Mutating a minibinder against thymidylate kinase

The target is thymidylate kinase from Carboxydocella: MRTGKFIVFEGPDGAGKSTVLQEITSKLQQTGVSYLTTREPGGTREGQLLRELLLRTDYEWCGEAEAFLYCADRVQHVRRLILPALAEGKIVLSDRYYYSTLAYQGYGRGWNLTFLRQINQMATLGVEPDLVFLFDIEPELGLSRVKKNRQGQAPDRLEQEELAFHQRVRQGYLELAREQNWEIIDGSRDLAEVVDSVWQILQQRMRENENI

The starting binder is: MKSAAERLAEVISEAFRYLRENPGLSRDESVEAIYDMLRERVPELSEDEADLFARLIVRIEALSR

Co-folded model of the target and the binder:
């Protein structure tokens, strides 16, 4: 029986997701609670190799191969790291999960969502998170936070296409959040306020589990 | 000497090509062929890992048709 809690952080770059996760990790460390922070892709030693293959510009992956690489990383992650940690009673906090594939490859790039769900049923081994935080931000603001040196410049054609892509990704994330009752976090808010909100929700969920 | 990551990249490409070139194989025949490729070329994979990867490749190829 699984005794730990599986917590997933989702959202686009520039929404503060990673920074908030770091702050939450610091708070967890202070409590003495047993926890593990991880990410996808690249959450395991073997997954680091798969992440490298996905990110290298000297490889051009067809859609099937790219889909395989994400799934291979995910099943390694679930089997070798997530499931054992949950069985030990740890709180597992993952930076991304298969919802990123649905949002980016599905809604963003137009891949078939039924296909993506089917392959991820296999890749996740049926493991679903207990809590998902979606860090939501207007795409233009998120992109500007990632690109510090772009102040005052009009976007070129490639940047306009990038914005449209991220608009589709955001819409996809919001639809997923509605379907599964995720906690939606406004990524444009002050960092300290966001951290406090996430921490309070996490603490509430940990206390609810104590009575079992 | 090629890294495990580079050898895996080559096998992935070869595996999808092989399946496209051999559409008459049964599912079990396909899984066995890809499993053998993975084990031979990427011995760092355990038997369970290679089996799961082979099944993923075959399923992804089948669903992508």
């Amino acid at each position: 029986m699984r005794t730990g809690k599986f917590i997933v952080f989702e959202g686009p770059d520039g929404a503060g997701k990673s920074t908030v996760l770091q702050e939450i990790t610091s708070k967890l460390q202070q409590t003495g609670v047993s926890y593990l922070t991880t990410r996808e892709p690249g959450g395991t030693r073997e997954g680091q190799l798969l992440r490298e293959l996905l990110l290298r510009t000297d490889y051009e992956w067809c859609g099937e191969a790219e889909a395989f690489l994400y799934c291979a990383d995910r099943v390694q992650h679930v089997r070798r790291l997530i499931l054992p940690a949950l069985a030990e009673g740890k709180i597992v906090l993952s930076d991304r999960y298969y919802y990123s594939t649905l949002a980016y490859q599905g809604y963003g790039r137009g891949w078939n969502l039924t296909f993506l769900r089917q392959i991820n049923q296999m890749a996740t081994l049926g493991v679903e998170p207990d809590l998902v935080f979606l860090f939501d931000i207007e795409p233009e603001l998120g992109l500007s936070r990632v690109k510090k040196n772009r102040q005052g410049q009009a976007p070129d054609r490639l940047e306009q296409e990038e914005l449209a892509f991220h608009q589709r990704v955001r819409q996809g994330y919001l639809e997923l959040a509605r379907e599964q009752n995720w906690e939606i976090i406004d990524g444009s808010r002050d960092l300290a306020e966001v951290v406090d909100s996430v921490w309070q929700i996490l603490q509430q969920r940990m206390r609810e589990n104590e009575n079992i | 000497m090629k890294s495990a990551a580079e050898r895996l990249a080559e096998v992935i490409s070869e595996a999808f090509r092989y399946l496209r070139e051999n559409p008459g194989l049964s599912r079990d025949e396909s899984v066995e062929a890809i499993y053998d490729m993975l084990r031979e070329r990427v011995p760092e994979l355990s038997e369970d890992e290679a089996d799961l990867f082979a099944r993923l490749i075959v399923r992804i190829e089948a669903l992508s048709r």

All structures and binding effects described here come from computation, not from measurement.

1. Does arginine in place of the binder's Phe53 sacrifice binding strength? Yes, predicted strength falls sharply. In the starting design, this ring on the third helix rests against the target's Phe68 and Ala72. With arginine, no reliable bound structure emerges, probably because a charged group is costly to bury against such nonpolar residues. The starting design remains the baseline, the best so far.

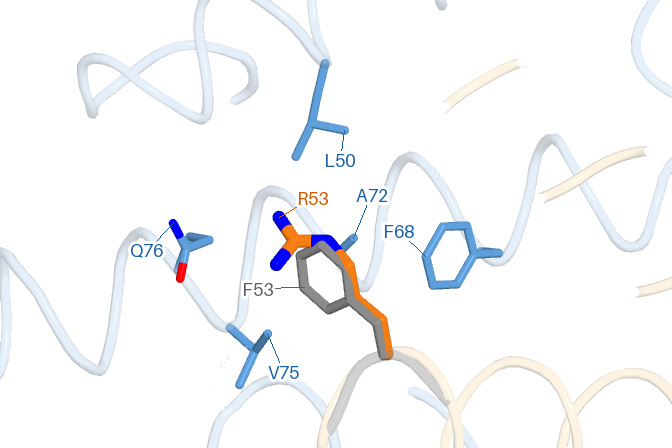
Arginine (orange) in place of binder Phe53 (gray), overlaid on the earlier design's pose, with target Leu50, Phe68, Ala72, Val75 and Gln76 in blue. The close-ups each come from a single predicted structure, whose polar contacts are dashed; the discussion ignores those that don't recur across predictions.

2. How does leucine in place of the binder's Ile12 alter the interaction? The predicted interaction is enhanced. From the first helix, isoleucine meets the target's Trp61, Ala65, Phe68 and Leu69, and leucine keeps all but Trp61. Target Phe68 also trades binder Phe16 for binder Leu8, while binder Leu56 reaches target Ile119. Moving the side chain's branch away from the backbone may let the helices settle together better. This variant becomes the baseline.

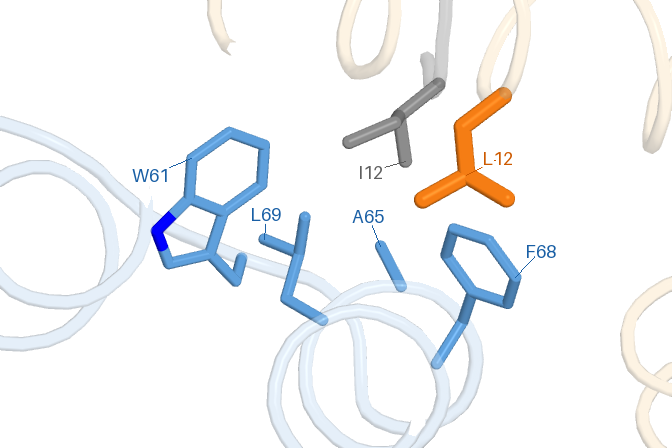
Leucine in place of binder Ile12, with target Trp61, Ala65, Phe68 and Leu69.

3. Should we expect valine in place of the binder's Glu49 to boost binding? No, expect a decline. The glutamate, on the third helix, lies against target Arg79 and forms a salt bridge with target Arg80. Valine only grazes the target's Glu46 and Gln76. Losing the charge pair is a likely cause, although packing also shifts elsewhere along the interface. Glu49 stays.

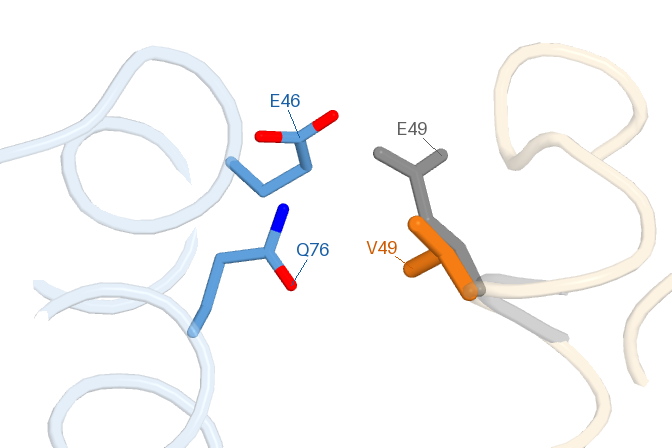
Valine in place of binder Glu49, with the old binder overlaid on the new pose beside target Glu46 and Gln76.

4. Does isoleucine in place of the binder's Phe53 weaken or strengthen binding? It greatly weakens predicted binding. The baseline's ring covers the target's Phe68, Ala72 and Val75, whereas the variant cannot be placed on the target with any certainty. Being nonpolar is apparently not enough here: a short, branched side chain may be unable to stand in for a broad, flat ring. The mutation is dropped.

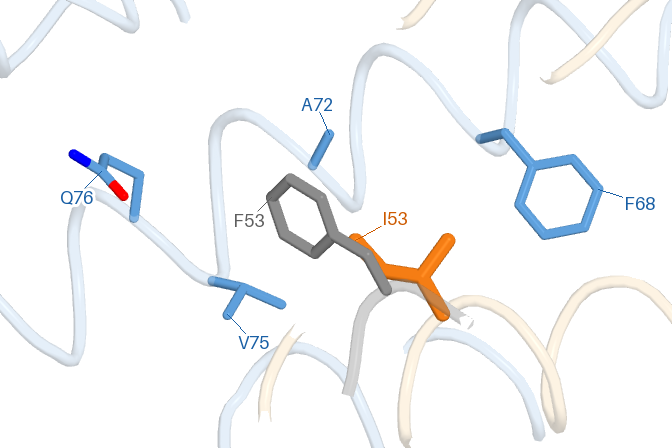
Isoleucine in place of binder Phe53, with target Phe68, Ala72, Val75 and Gln76.

5. Does tyrosine in place of the binder's Asp48 sacrifice binding strength? Yes, strength is predicted to drop. This third-helix aspartate makes a salt bridge with target Arg79. Tyrosine lies against that arginine and hydrogen-bonds to it, but a neutral side chain probably makes a poorer partner for the positive charge. Binder Glu49 also ends up near the like charge of target Glu46. Asp48 is kept.

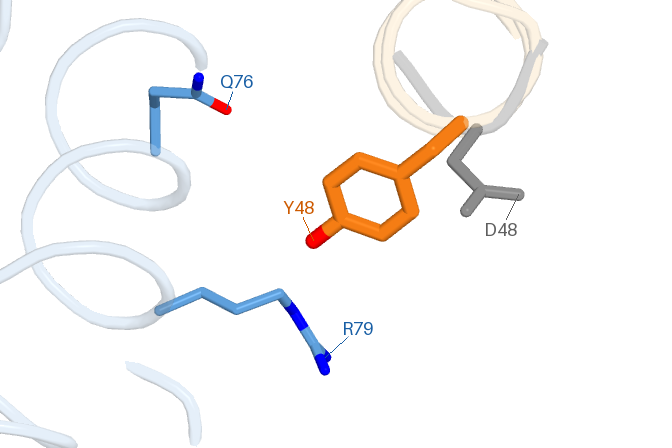
Tyrosine in place of binder Asp48, with the old binder overlaid on the new pose beside target Gln76 and Arg79.

6. How does isoleucine in place of the binder's Leu45 alter the interaction? The modelled interaction is diminished. Leucine sits in a loop and just brushes target Gln76, while isoleucine makes no consistent contact with the target. So small a difference in contacts does not explain the decline. The baseline is unchanged.

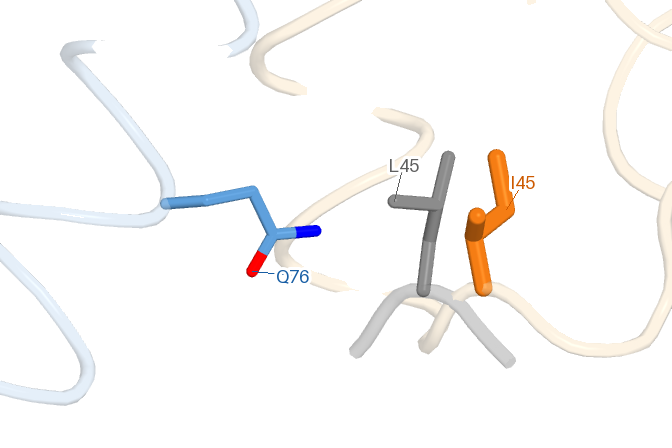
Isoleucine in place of binder Leu45, with target Gln76.

7. Should we expect phenylalanine in place of the binder's Leu8 to boost binding? No, a decline is predicted. On the first helix, leucine touches target Phe68, and the ring keeps that contact while adding target Leu50. However, binder Leu56 loses target Ile119, and binder Glu49 sits close to target Glu46. The extra bulk may disturb the wider fit, so an added contact need not be a net gain. Leu8 stays.

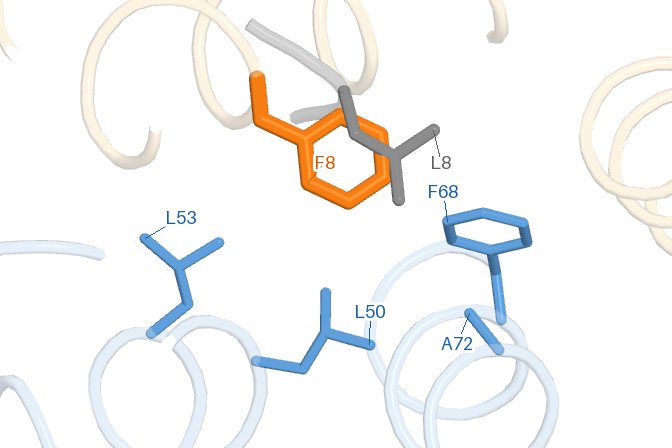
Phenylalanine in place of binder Leu8, with target Leu50, Leu53, Phe68 and Ala72.

8. Does leucine in place of the binder's Ala9 weaken or strengthen binding? It weakens computed binding severely. Alanine's methyl group, on the first helix, nestles against target Trp61. With leucine there is no dependable model of the complex, which suggests that the space is too tight for a larger side chain. Ala9 is retained.

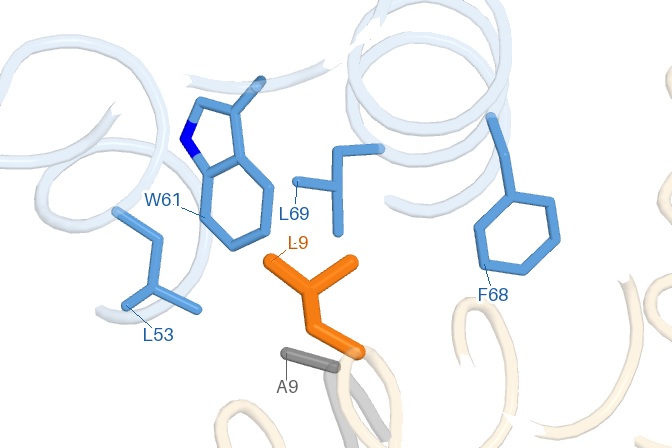
Leucine in place of binder Ala9, overlaid on the earlier design's pose, with target Leu53, Trp61, Phe68 and Leu69.

9. Does lysine in place of the binder's Leu45 sacrifice binding strength? Yes, the predicted loss is large. The variant has no clear position on the target, and leucine's faint contact with target Gln76 cannot account for that. Since isoleucine also fares worse, leucine's particular shape may support the binder's own loop. The mutation is set aside.

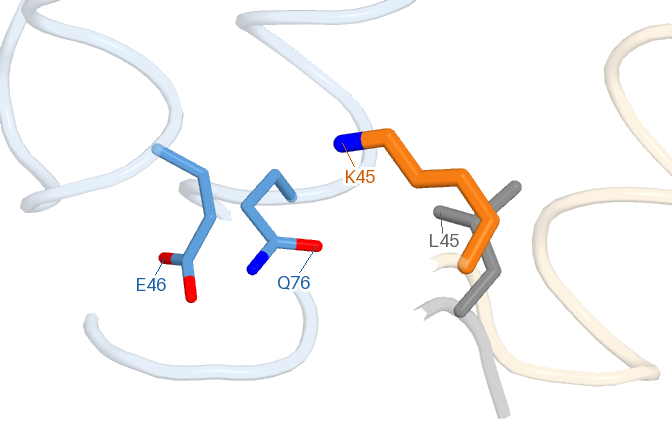
Lysine in place of binder Leu45, with target Glu46 and Gln76.

10. How does glutamine in place of the binder's Leu12 alter the interaction? The predicted interaction is greatly diminished. Leucine sits among the target's Ala65, Phe68 and Leu69, whereas glutamine leaves the bound arrangement uncertain. The side chains are similar in size, so polarity is the likely problem: an amide would give up water for neighbours whose side chains offer no hydrogen bonds. Leu12 stays.

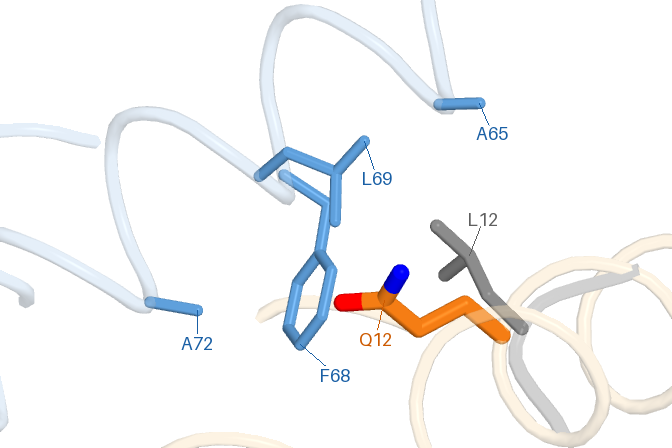
Glutamine in place of binder Leu12, overlaid on the earlier design's pose, with target Ala65, Phe68, Leu69 and Ala72.

11. Should we expect isoleucine in place of the binder's Arg59 to boost binding? No, expect a steep decline. Arginine, on the third helix, leans on target Met122, and the variant yields no trustworthy complex. That contact alone does not explain why a nonpolar replacement does so poorly, though arginine's reach or its greater tendency to form a helix may matter. Arg59 is kept.

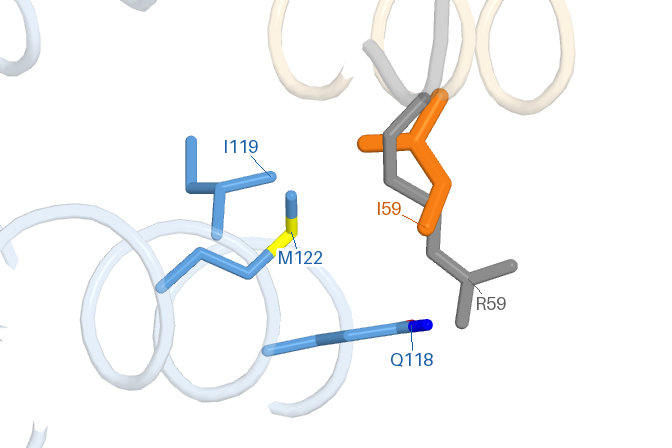
Isoleucine in place of binder Arg59, with target Gln118, Ile119 and Met122.

12. Does methionine in place of the binder's Ala9 weaken or strengthen binding? It is predicted to weaken binding a great deal. Alanine fits against target Trp61, but methionine, like leucine, gives no convincing bound structure. That even a flexible, unbranched side chain fares so badly supports the idea that room is limited. The baseline keeps alanine.

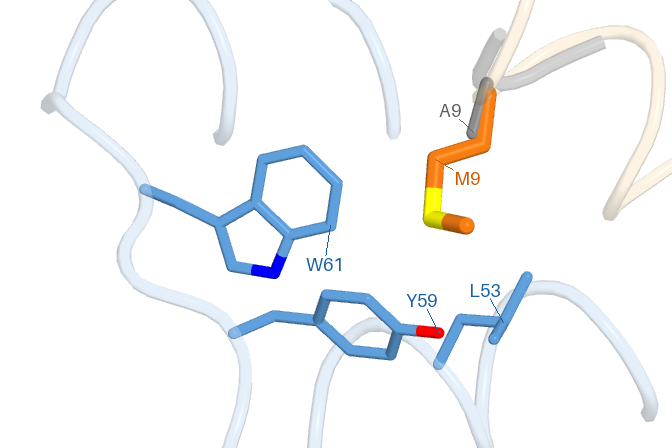
Methionine in place of binder Ala9, with target Leu53, Tyr59 and Trp61.

13. Does phenylalanine in place of the binder's Ala4 sacrifice binding strength? No, predicted strength improves greatly. Alanine, early in the first helix, has no lasting contact with the target, while the ring reaches the target's Glu46 and Leu50. Binder Leu52 also gains contact with target Met122. The ring probably buries surface that a methyl group cannot reach, without costing existing contacts. This variant becomes the baseline.

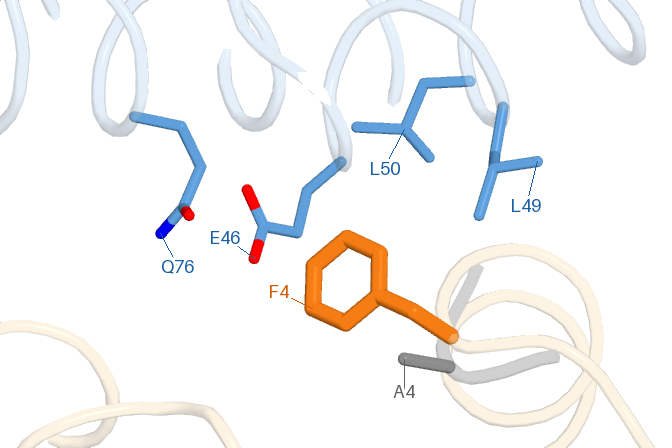
Phenylalanine in place of binder Ala4, with target Glu46, Leu49, Leu50 and Gln76.

14. How does tyrosine in place of the binder's Phe53 alter the interaction? The computed interaction is enhanced. In this baseline, phenylalanine touches the target's Phe68, Ala72, Val75 and Gln76. Tyrosine preserves the nonpolar packing and hydrogen-bonds to target Gln76 and the backbone of target Ala72, although binder Glu49 gives up its own bond to that glutamine. Unlike arginine or isoleucine, tyrosine keeps the ring, and its hydroxyl seems well placed for polar partners. The mutation joins the baseline.

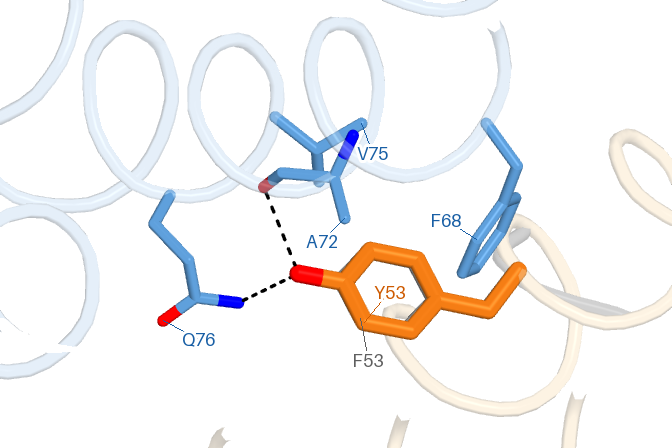
Tyrosine in place of binder Phe53, with target Phe68, Ala72, Val75 and Gln76.

15. Should we expect threonine in place of the binder's Ser46 to boost binding? No, expect essentially no change. At this loop position, both small hydroxyl-bearing residues merely skim target Arg80, so the added methyl group appears to have little to act on. Ser46 stays.

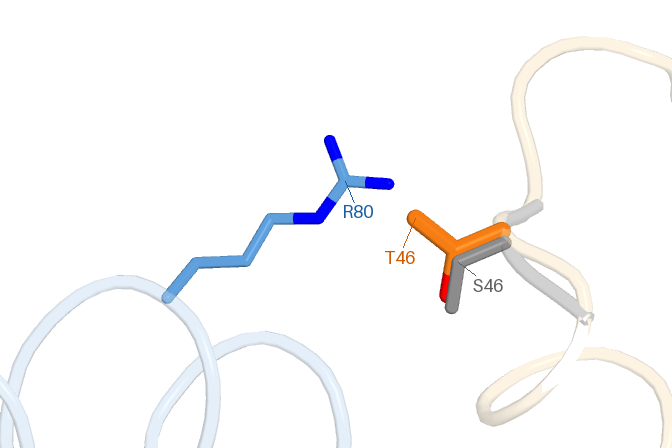
Threonine in place of binder Ser46, with target Arg80.

16. Does valine in place of the binder's Phe4 weaken or strengthen binding? It sharply weakens predicted binding. The ring's contacts with target Glu46 and Leu50 disappear, and valine finds no stable partner on the target. A backbone hydrogen bond from binder Glu44 to target Arg80 is lost too. Like alanine, valine seems too short to span the gap. Phe4 is retained.

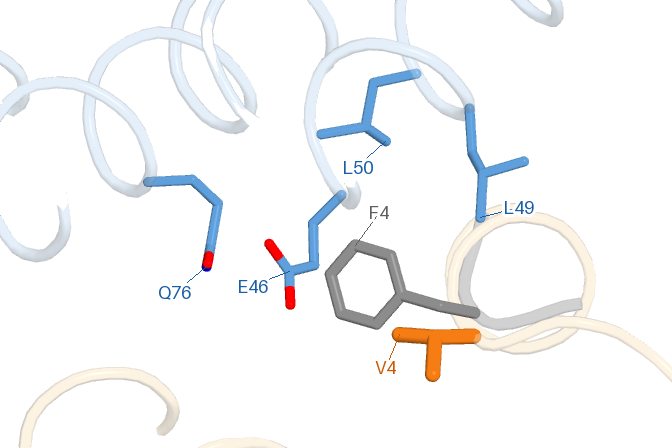
Valine in place of binder Phe4, with target Glu46, Leu49, Leu50 and Gln76.

The best design overall is variant 14, which is predicted to bind far better than the start. It carries phenylalanine in place of Ala4, leucine in place of Ile12 and tyrosine in place of Phe53.

Its sequence is: MKSFAERLAEVLSEAFRYLRENPGLSRDESVEAIYDMLRERVPELSEDEADLYARLIVRIEALSR

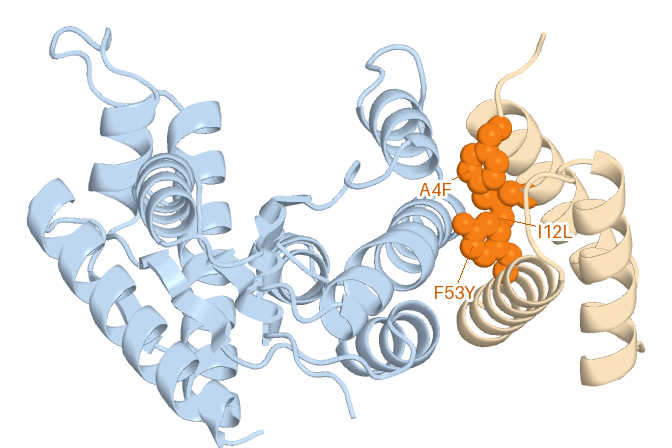
The whole final complex, with the target in pale blue, the binder in pale orange and the side chains that differ from the start as orange spheres.

For this target, the predictions favor a binder whose first and third helices cover the nonpolar surface around target Phe68. The binder's Leu8, Leu12, Tyr53, Leu56, Ile57 and Ile60 all meet that residue, while its Leu52, Leu56 and Arg59 lie against target Met122. On the binder's first helix, the preferred side chains are a large aromatic at position 4, leucine at 8 and 12, and a small alanine at 9. Position 53 on its third helix does best with an aromatic ring that can also hydrogen-bond. Acidic residues are favored at binder positions 48 and 49, near the target's Arg79 and Arg80.

Within the binder, the predictions argue against short side chains at position 4, extra bulk at 8 or 9, a polar residue at 12, loss of the ring at 53 and loss of the charge at 48 or 49. They also favor keeping its Leu45 and Arg59, which appear to matter more than their contacts suggest.